Nanobody design against a winged helix-turn-helix regulator

The target was a winged helix-turn-helix transcriptional regulator from Eubacteriales.

Target sequence: MVIIYHLSESHVLRFSELKRKMPQITEANLTKELRTLEAYGLIHWEVYREVPPRVEYSLTSIGTKFIPVLEAFETWALEYEAAQIESQS

Starting nanobody, numbered sequentially along the chain: QVQLVESGGGLVQAGGSLRLSCAASGIISSITRMAWYRQDPGKQRALVARIYLSGYEEYDDSVKGRFTISRDNAKNTVHLQMNSLKPEDTAVYYCNAADSDTYEEYWGQGTQVTVSS

Structure prediction before any mutation:
């Protein structure tokens, strides 16, 4: 999910740029997350044939439309957390 | 290596239908998206429709509601059902597949679609 937010802010990012924005993630795990997001059609990649090859990632149309869903979930999660704190007073 | 073989192109009258098929062979386990592109004379190839492994479909606005992309994962084939064809749909159509492990893209040789008025 963090990947989707970074792509919404920057529109297009390379692997190295995503890695720098997420320094705690391993390259192997970043690759696996990107592959999963692509398999669901939330992101798209393009390869440019240069040396070394350059790969760029971007959101698909449905990937962009997922941002409001994530924001709504965050709002709900904050309300849930507040309700839990009140019930434990 | 992956090889793509297209079929189903041809001549059709406006308002008619065609079904394009593309079969992928070779080492295909990491093909996560397949697509159809078209090429007009003097222009770059343009996306017509794309389908992802999950079944999510994308379409160029000009073909929405008329064309349907589908994928048979067991046979590693992609189809483009082209309905309500117009003369402006005349082009060479190319099958495309992408490997997410190697970032390789594969292209077919193209199939001509010609729509007469």
């Amino acid at each position: 999910m963090v990947i989707i937010y970074h792509l919404s802010e920057s529109h297009v990012l390379r692997f190295s740029e995503l890695k720098r924005k997420m320094p705690q993630i391993t390259e192997a795990n970043l690759t696996k997350e990107l592959r999963t997001l692509e398999a669901y059609g939330l992101i798209h990649w393009e390869v440019y044939r240069e040396v070394p090859p350059r790969v760029e990632y971007s959101l698909t149309s449905i990937g962009t439309k997922f941002i409001p869903v994530l924001e709504a979930f965050e709002t709900w999660a904050l309300e849930y957390e507040a309700a839990q704190i009140e019930s434990q007073s | 290596q992956v090889q793509l073989v297209e079929s189903g192109g041809g001549l059709v009258q406006a308002g008619g239908s065609l079904r394009l098929s593309c079969a992928a062979s070779g080492i295909i386990s990491s093909i996560t998206r397949m697509a159809w592109y078209r090429q007009d004379p003097g222009k770059q190839r343009a996306l017509v429709a794309r389908i992802y492994l999950s079944g999510y479909e994308e379409y160029d606005d000009s073909v929405k509601g008329r064309f349907t992309i589908s994928r048979d994962n067991a046979k590693n084939t992609v189809h483009l059902q082209m309905n309500s064809l117009k003369p402006e749909d005349t082009a060479v159509y190319y099958c495309n597949a992408a490997d997410s492990d190697t970032y390789e893209e594969y292209w077919g040789q193209g199939t001509q679609v010609t729509v007469s008025s």

Every structure and effect reported here came from computational prediction, and none was measured.

Trial 1. E105L replaced a CDR3 glutamate of the binder that lay near the like charge of target E46. Against the starting design, the first template, the variant showed a predicted gain in affinity. The leucine settled against target W45 and V47, so the edit probably both relieved a repulsion and covered a nonpolar patch of strand. It was carried forward.

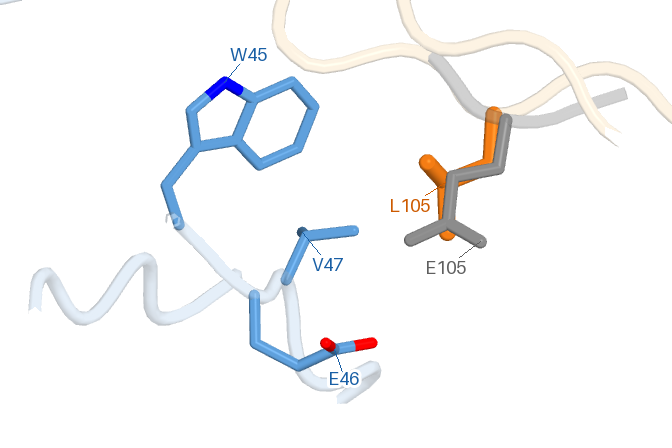
E105L with target W45, E46 and V47; close-ups show the old side chain gray, the new one orange and target residues blue. Each close-up shows one of several predicted models, with close polar atoms joined by dashes; the text counts only contacts that most of the models share.

Trial 2. S100D changed a CDR3 serine that hydrogen-bonded to target E38 and W45. The edit improved predicted affinity and joined the template. The aspartate lay against target R35 and W45, binding R35 through a salt bridge and a backbone hydrogen bond. That pairing apparently outweighed the nearby negative charge of target E38 and the loss of that residue's contacts with binder R33 and Y52.

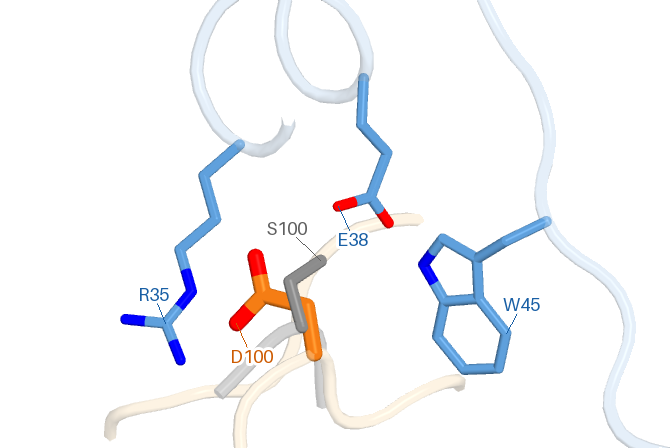
S100D with target R35, E38 and W45.

Trial 3. L53I altered a CDR2 leucine that rested on target A39 and shared a backbone-to-backbone hydrogen bond with it. The variant was predicted to bind far less strongly than the template. Isoleucine still touched A39, but the hydrogen bond was gone and neighboring contacts shifted. Isoleucine branches next to the backbone, which may have made it hard for the loop to seat against the target helix.

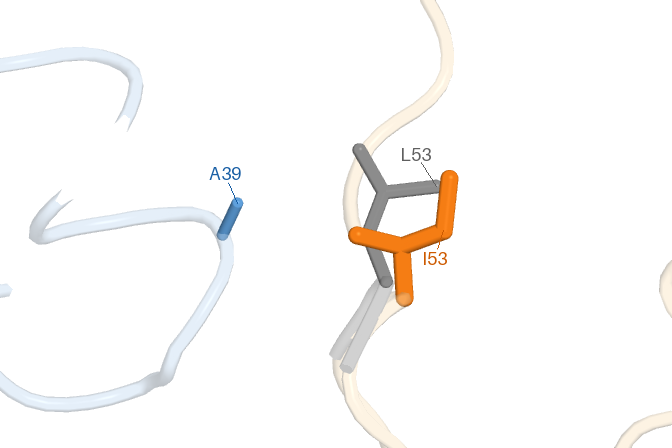
L53I with target A39.

Trial 4. L53M put methionine in place of the same leucine beside target A39. Grafting it onto the template loosened the modelled grip, though less than isoleucine had. Methionine kept both the side-chain contact and the backbone bond, so these did not explain the loss. Leucine's shape may simply have fitted better than a flexible, unbranched chain.

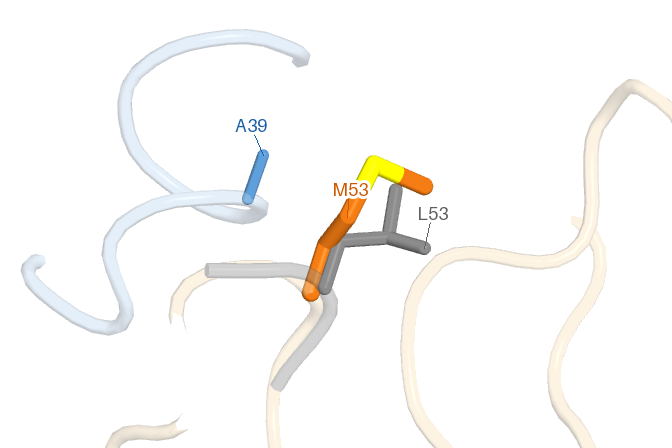
L53M with target A39.

Trial 5. Y56R replaced a CDR2 tyrosine that leaned on target I62. The variant showed a large predicted loss in affinity. It could not be placed reliably on the target, leaving no new contacts to read. A long, charged side chain was plausibly a poor match for this nonpolar neighbor.

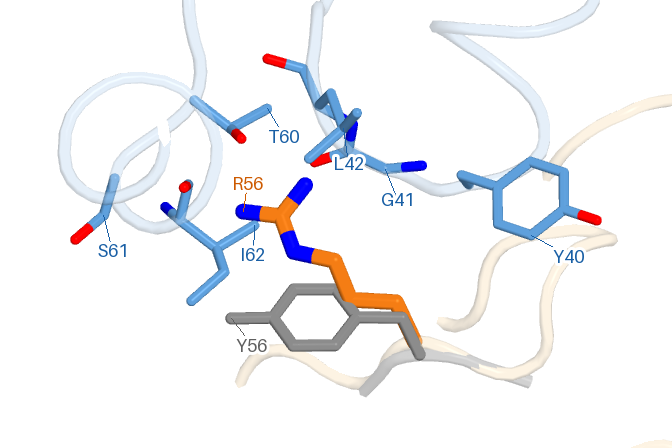
Y56R, laid onto the earlier design's pose, with target Y40, G41, L42, T60, S61 and I62.

Trial 6. I28T, A98G and D100V came together. In CDR1, I28 had no steady target contact; in CDR3, A98 touched target W45 and D100 paired with target R35. The set weakened predicted affinity. T28 stayed clear of the target, G98 hardly reached W45, and V100 touched R35 without bonding to it. Binder S29 gained hydrogen bonds to R35, but these apparently did not offset the lost salt bridge and methyl contact. No edit could be blamed individually.

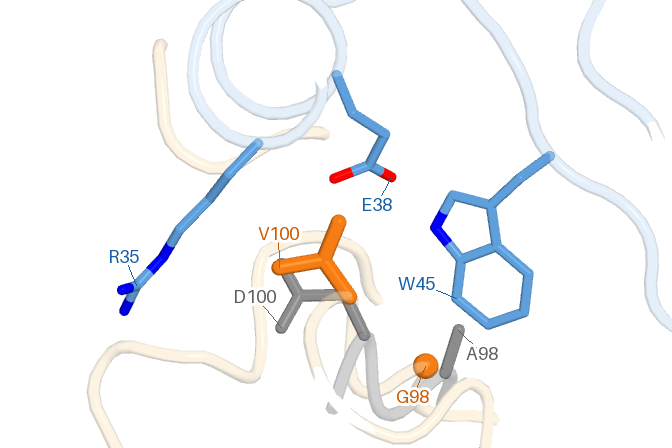
D100V and A98G with target R35, E38 and W45.

Trial 7. R33Y changed a CDR1 arginine that lay along target H44 and hydrogen-bonded to the backbone of target W45. The variant was expected to bind much less strongly than the template. Tyrosine kept only the H44 contact, and binder L53 lost its backbone bond to target A39. The large, rigid ring probably failed to replace arginine's polar contact and disturbed the adjacent loop.

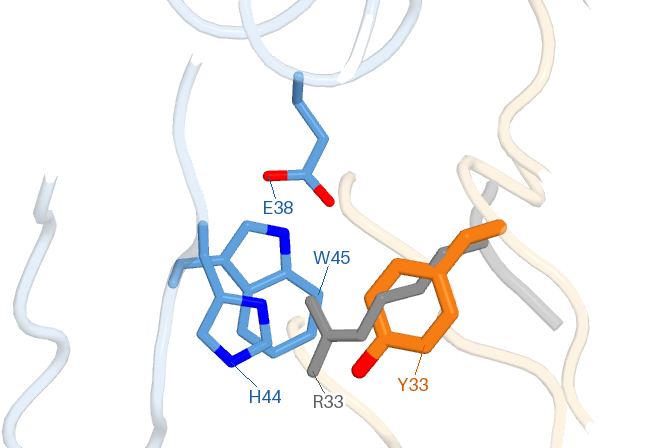
R33Y with target E38, H44 and W45.

Trial 8. R33H replaced that same arginine, and D101E lengthened a CDR3 aspartate that formed a salt bridge with target R35. Grafting the pair onto the template left the modelled grip about unchanged, and it was not adopted. H33 hydrogen-bonded to target E38 and touched target W45, while E101 only grazed R35. The smaller ring seemed to find substitute contacts that tyrosine had not, although opposing effects of the two edits could also have cancelled.

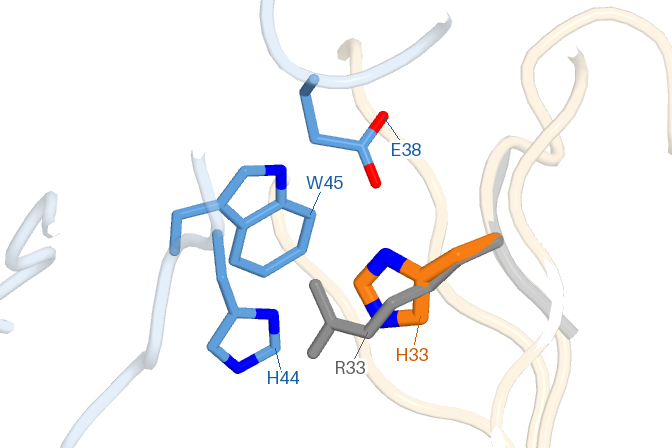
R33H with target E38, H44 and W45.

Trial 9. S54G, D100S and L105E were combined. S54 in CDR2 hydrogen-bonded to the backbone of target A39 and touched target Y40, D100 paired with target R35, and L105 covered target W45 and V47. The variant showed a predicted loss in affinity. G54 kept only the bond between backbones, S100 made little contact, and E105 again sat near the like charge of target E46. Undoing two earlier gains was a likely cause, so the glycine's own effect remained unknown.

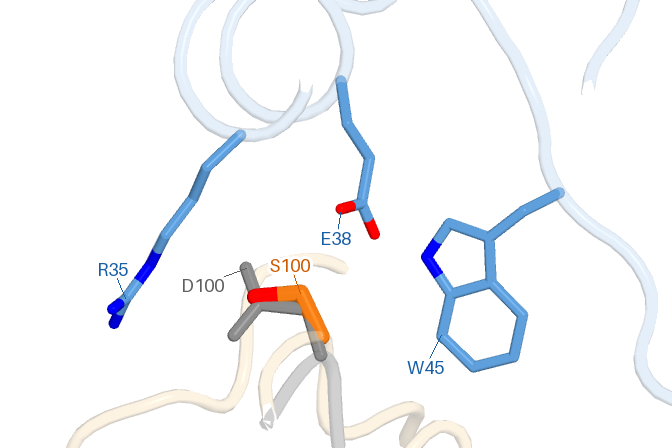
D100S with target R35, E38 and W45.

Trial 10. R33T and Y56S shortened the binder arginine beside target H44 and W45 and the binder tyrosine beside target I62. The pair greatly weakened predicted affinity. No dependable binding arrangement emerged. Small polar side chains may have left both sites uncovered, but their effects could not be separated.

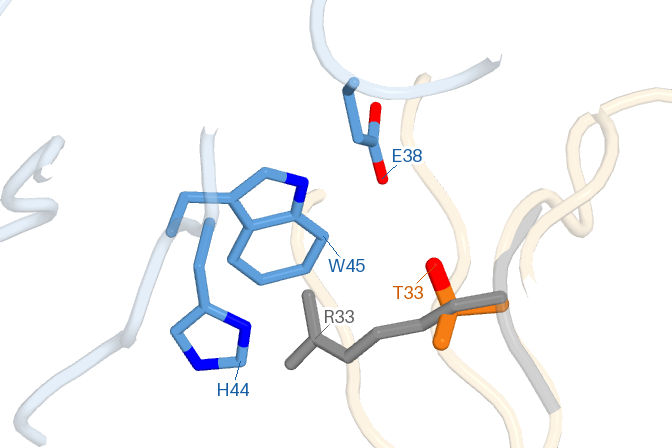
R33T, laid onto the earlier design's pose, with target E38, H44 and W45.

Trial 11. D100Y replaced the CDR3 aspartate that touched target W45 and formed a salt bridge with target R35. The variant was predicted to bind far less strongly than the template. Tyrosine contacted target L34, R35 and W45 and hydrogen-bonded to the backbone of target T31 and R35. Even this broad contact evidently did not make up for the missing charge. With the serine and valine variants, it suggested that a compact acid suited the position.

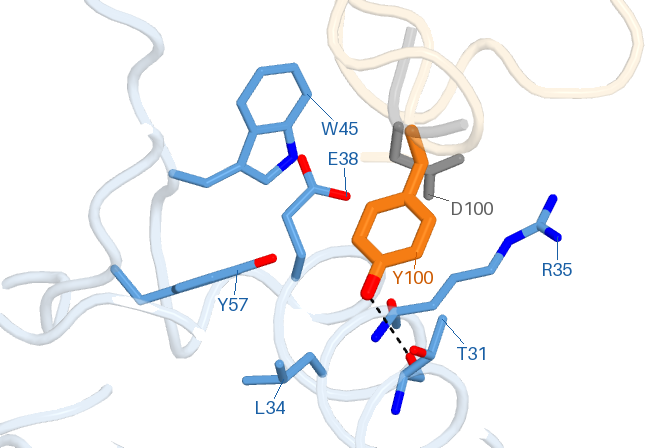
D100Y with target T31, L34, R35, E38, W45 and Y57.

Trial 12. Y56I and D101E changed the CDR2 tyrosine on target I62 and the CDR3 aspartate paired with target R35. Grafting them onto the template improved the modelled grip, and both were carried forward. I56 rested on target G41, while E101 scarcely reached R35. Binder Y52 gained contacts with target E38 and T60, and binder R33 regained its salt bridge to E38, though binder D100 left target W45. A compact nonpolar residue may have let CDR2 settle closer, but neither edit was tested alone.

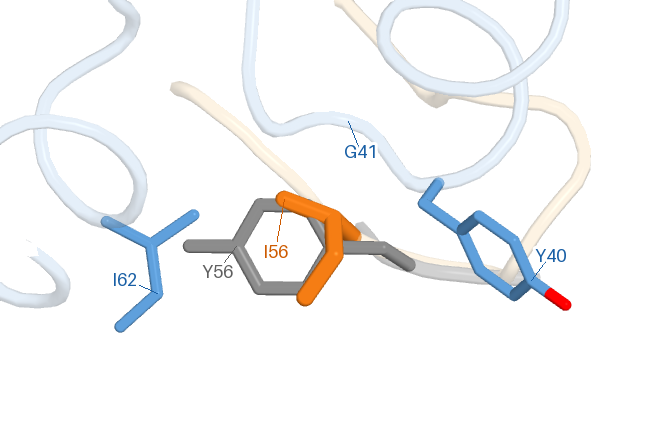
Y56I with target Y40, G41 and I62.

Trial 13. R33S, R50Q and Y52G changed the binder residues around target H44. R33 touched it and bonded to target E38 and W45. In CDR2, R50 lay against it, and Y52 hydrogen-bonded to it while covering target E38, G41 and T60. The variant showed a large predicted loss in affinity and had no trustworthy placement. Shrinking these side chains together probably hollowed out the middle of the interface.

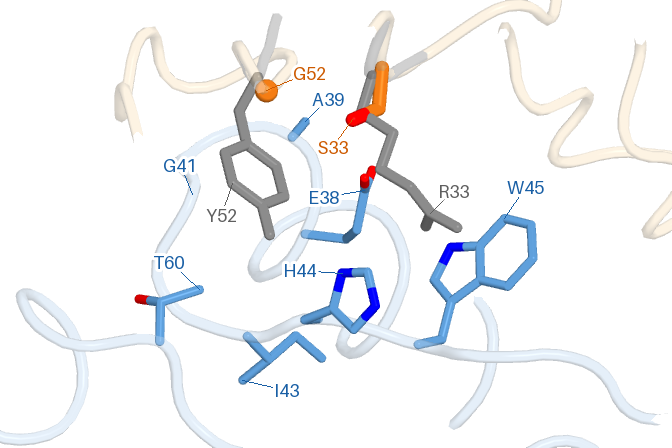
Y52G and R33S, laid onto the earlier design's pose, with target E38, A39, G41, I43, H44, W45 and T60.

Trial 14. L53I and S54A altered neighbors in CDR2. L53 touched target A39, and S54 touched target Y40 and hydrogen-bonded to the backbone of both. The pair sharply weakened predicted affinity. Both new residues stayed in contact, but A54 kept only the backbone-to-backbone bond with A39, and binder D100 lost its backbone bond to target R35. Removing the hydroxyl may have hurt, although L53I alone had been very costly on an earlier template.

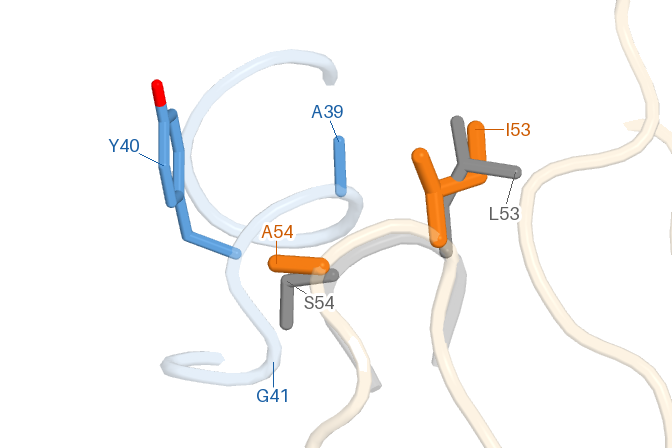
S54A and L53I with target A39, Y40 and G41.

Trial 15. I28V, E57A and Y103F came together. Neither I28 in CDR1 nor E57 in CDR2 contacted the target steadily, while Y103 in CDR3 lay on target W45 and V55 and hydrogen-bonded to target Y57. The variant was expected to bind more strongly and became the template. F103 kept the nonpolar contacts without the hydrogen bond, and V28 and A57 still had no steady contact. Binder E58 gained a hydrogen bond to the backbone of target S61, while binder R33 lost its salt bridge. The tyrosine hydroxyl seemed dispensable, but the gain could not be assigned to one edit.

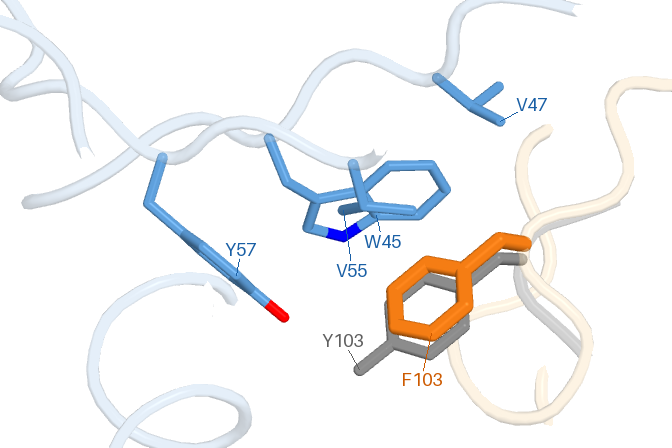
Y103F with target W45, V47, V55 and Y57.

Trial 16. Y52M, F103L and L105V replaced the binder tyrosine spanning target E38, G41, H44 and T60, the phenylalanine on target W45 and V55, and the leucine on target W45 and V47. Grafting them onto the template greatly loosened the modelled grip. The binder's position became uncertain. All the new residues were hydrophobic, suggesting that ring shape, reach or the tyrosine's hydrogen bond mattered beyond hydrophobicity alone.

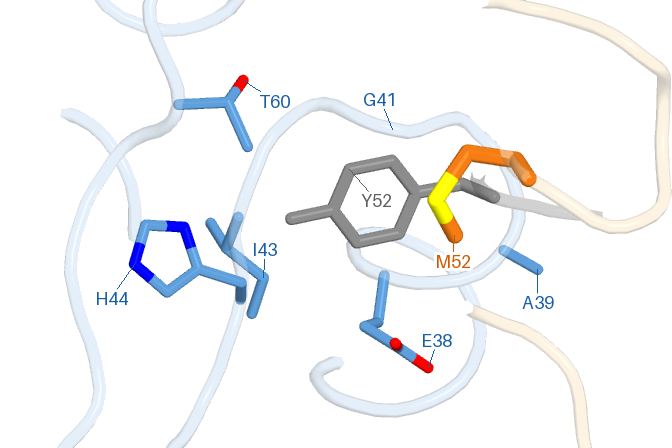
Y52M with target E38, A39, G41, I43, H44 and T60.

Trial 17. R50P replaced the arginine at the start of CDR2, which lay against target H44. The variant showed a large predicted loss in affinity. Proline made no steady target contact, and binder Y52 came away from target E38, although binder R33 and E58 gained hydrogen bonds. Proline lacks a backbone NH and restricts the chain, so it may also have distorted the strand supporting CDR2.

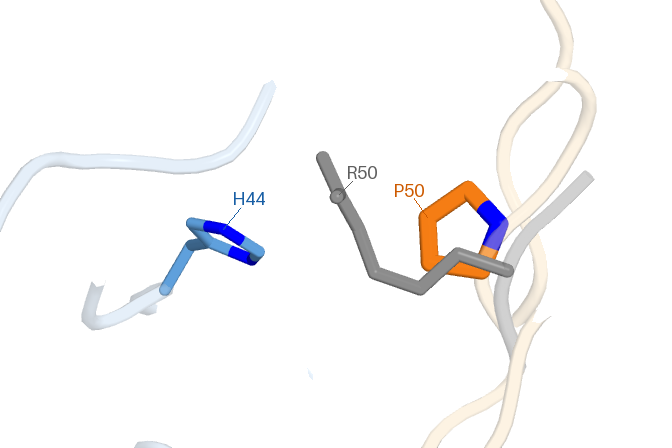
R50P with target H44.

Trial 18. Y52G, I56Y and E104Y were combined. Binder Y52 spanned target E38, G41, H44 and T60, I56 rested on target G41, and E104 in CDR3 had no steady contact. The set greatly weakened predicted affinity and yielded no reliable complex. Every variant lacking Y52 had lost its placement, which pointed to that ring, though each also carried other edits.

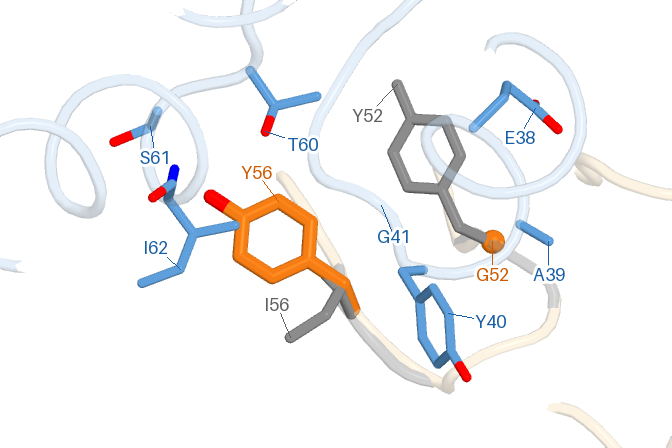
Y52G and I56Y, laid onto the earlier design's pose, with target E38, A39, Y40, G41, T60, S61 and I62.

Trial 19. E58Q neutralized a CDR2 glutamate that touched target T60 and hydrogen-bonded to the backbone of target S61. The variant was predicted to bind less strongly than the template. Glutamine only brushed those residues, and a new salt bridge from binder E101 to target R35 did not compensate. A carboxylate was probably the better acceptor for a backbone NH at the start of this target helix.

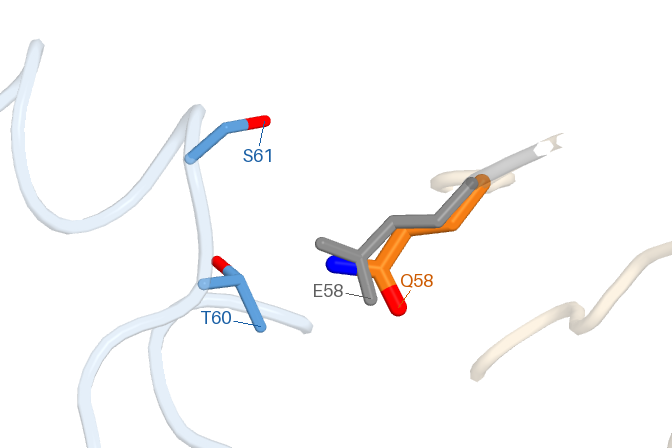
E58Q with target T60 and S61.

The best design overall was that of trial 15, carrying I28V, Y56I, E57A, S100D, D101E, Y103F and E105L. Its interface was modelled with confidence, and it was predicted to bind far more strongly than the starting nanobody.

Final sequence: QVQLVESGGGLVQAGGSLRLSCAASGIVSSITRMAWYRQDPGKQRALVARIYLSGIAEYDDSVKGRFTISRDNAKNTVHLQMNSLKPEDTAVYYCNAADDETFELYWGQGTQVTVSS

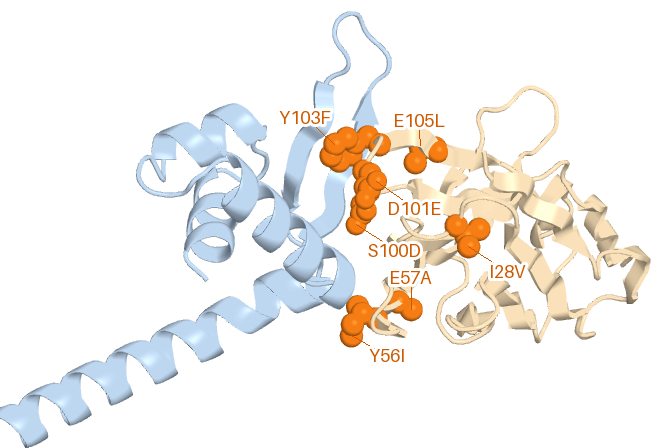
The final complex, with the target pale blue, the binder pale orange and side chains that differ from the start as orange spheres.

For this target, the predictions favored nonpolar cover of the strands around W45, V47 and V55, supplied by binder A98, F103 and L105. They also favored aspartate at binder position 100 beside target R35, although that salt bridge was not evident in the final model. In the middle, binder R33, R50 and Y52 surrounded target H44, with T32 hydrogen-bonded to target E38. Position 33 seemed to need a side chain able to make a polar contact, and position 52 a broad ring. Along the rest of CDR2, the predictions favored leucine at 53 against target A39, serine at 54 bonding to the target backbone, isoleucine at 56 over target G41, and glutamate at 58 beside target S61.

In the binder, they disfavored an acid at 105, tyrosine at 33 or 100, proline at 50, isoleucine or methionine at 53, arginine at 56 and glutamine at 58. Shrinking the central side chains also fared poorly, though that evidence came only from combined edits.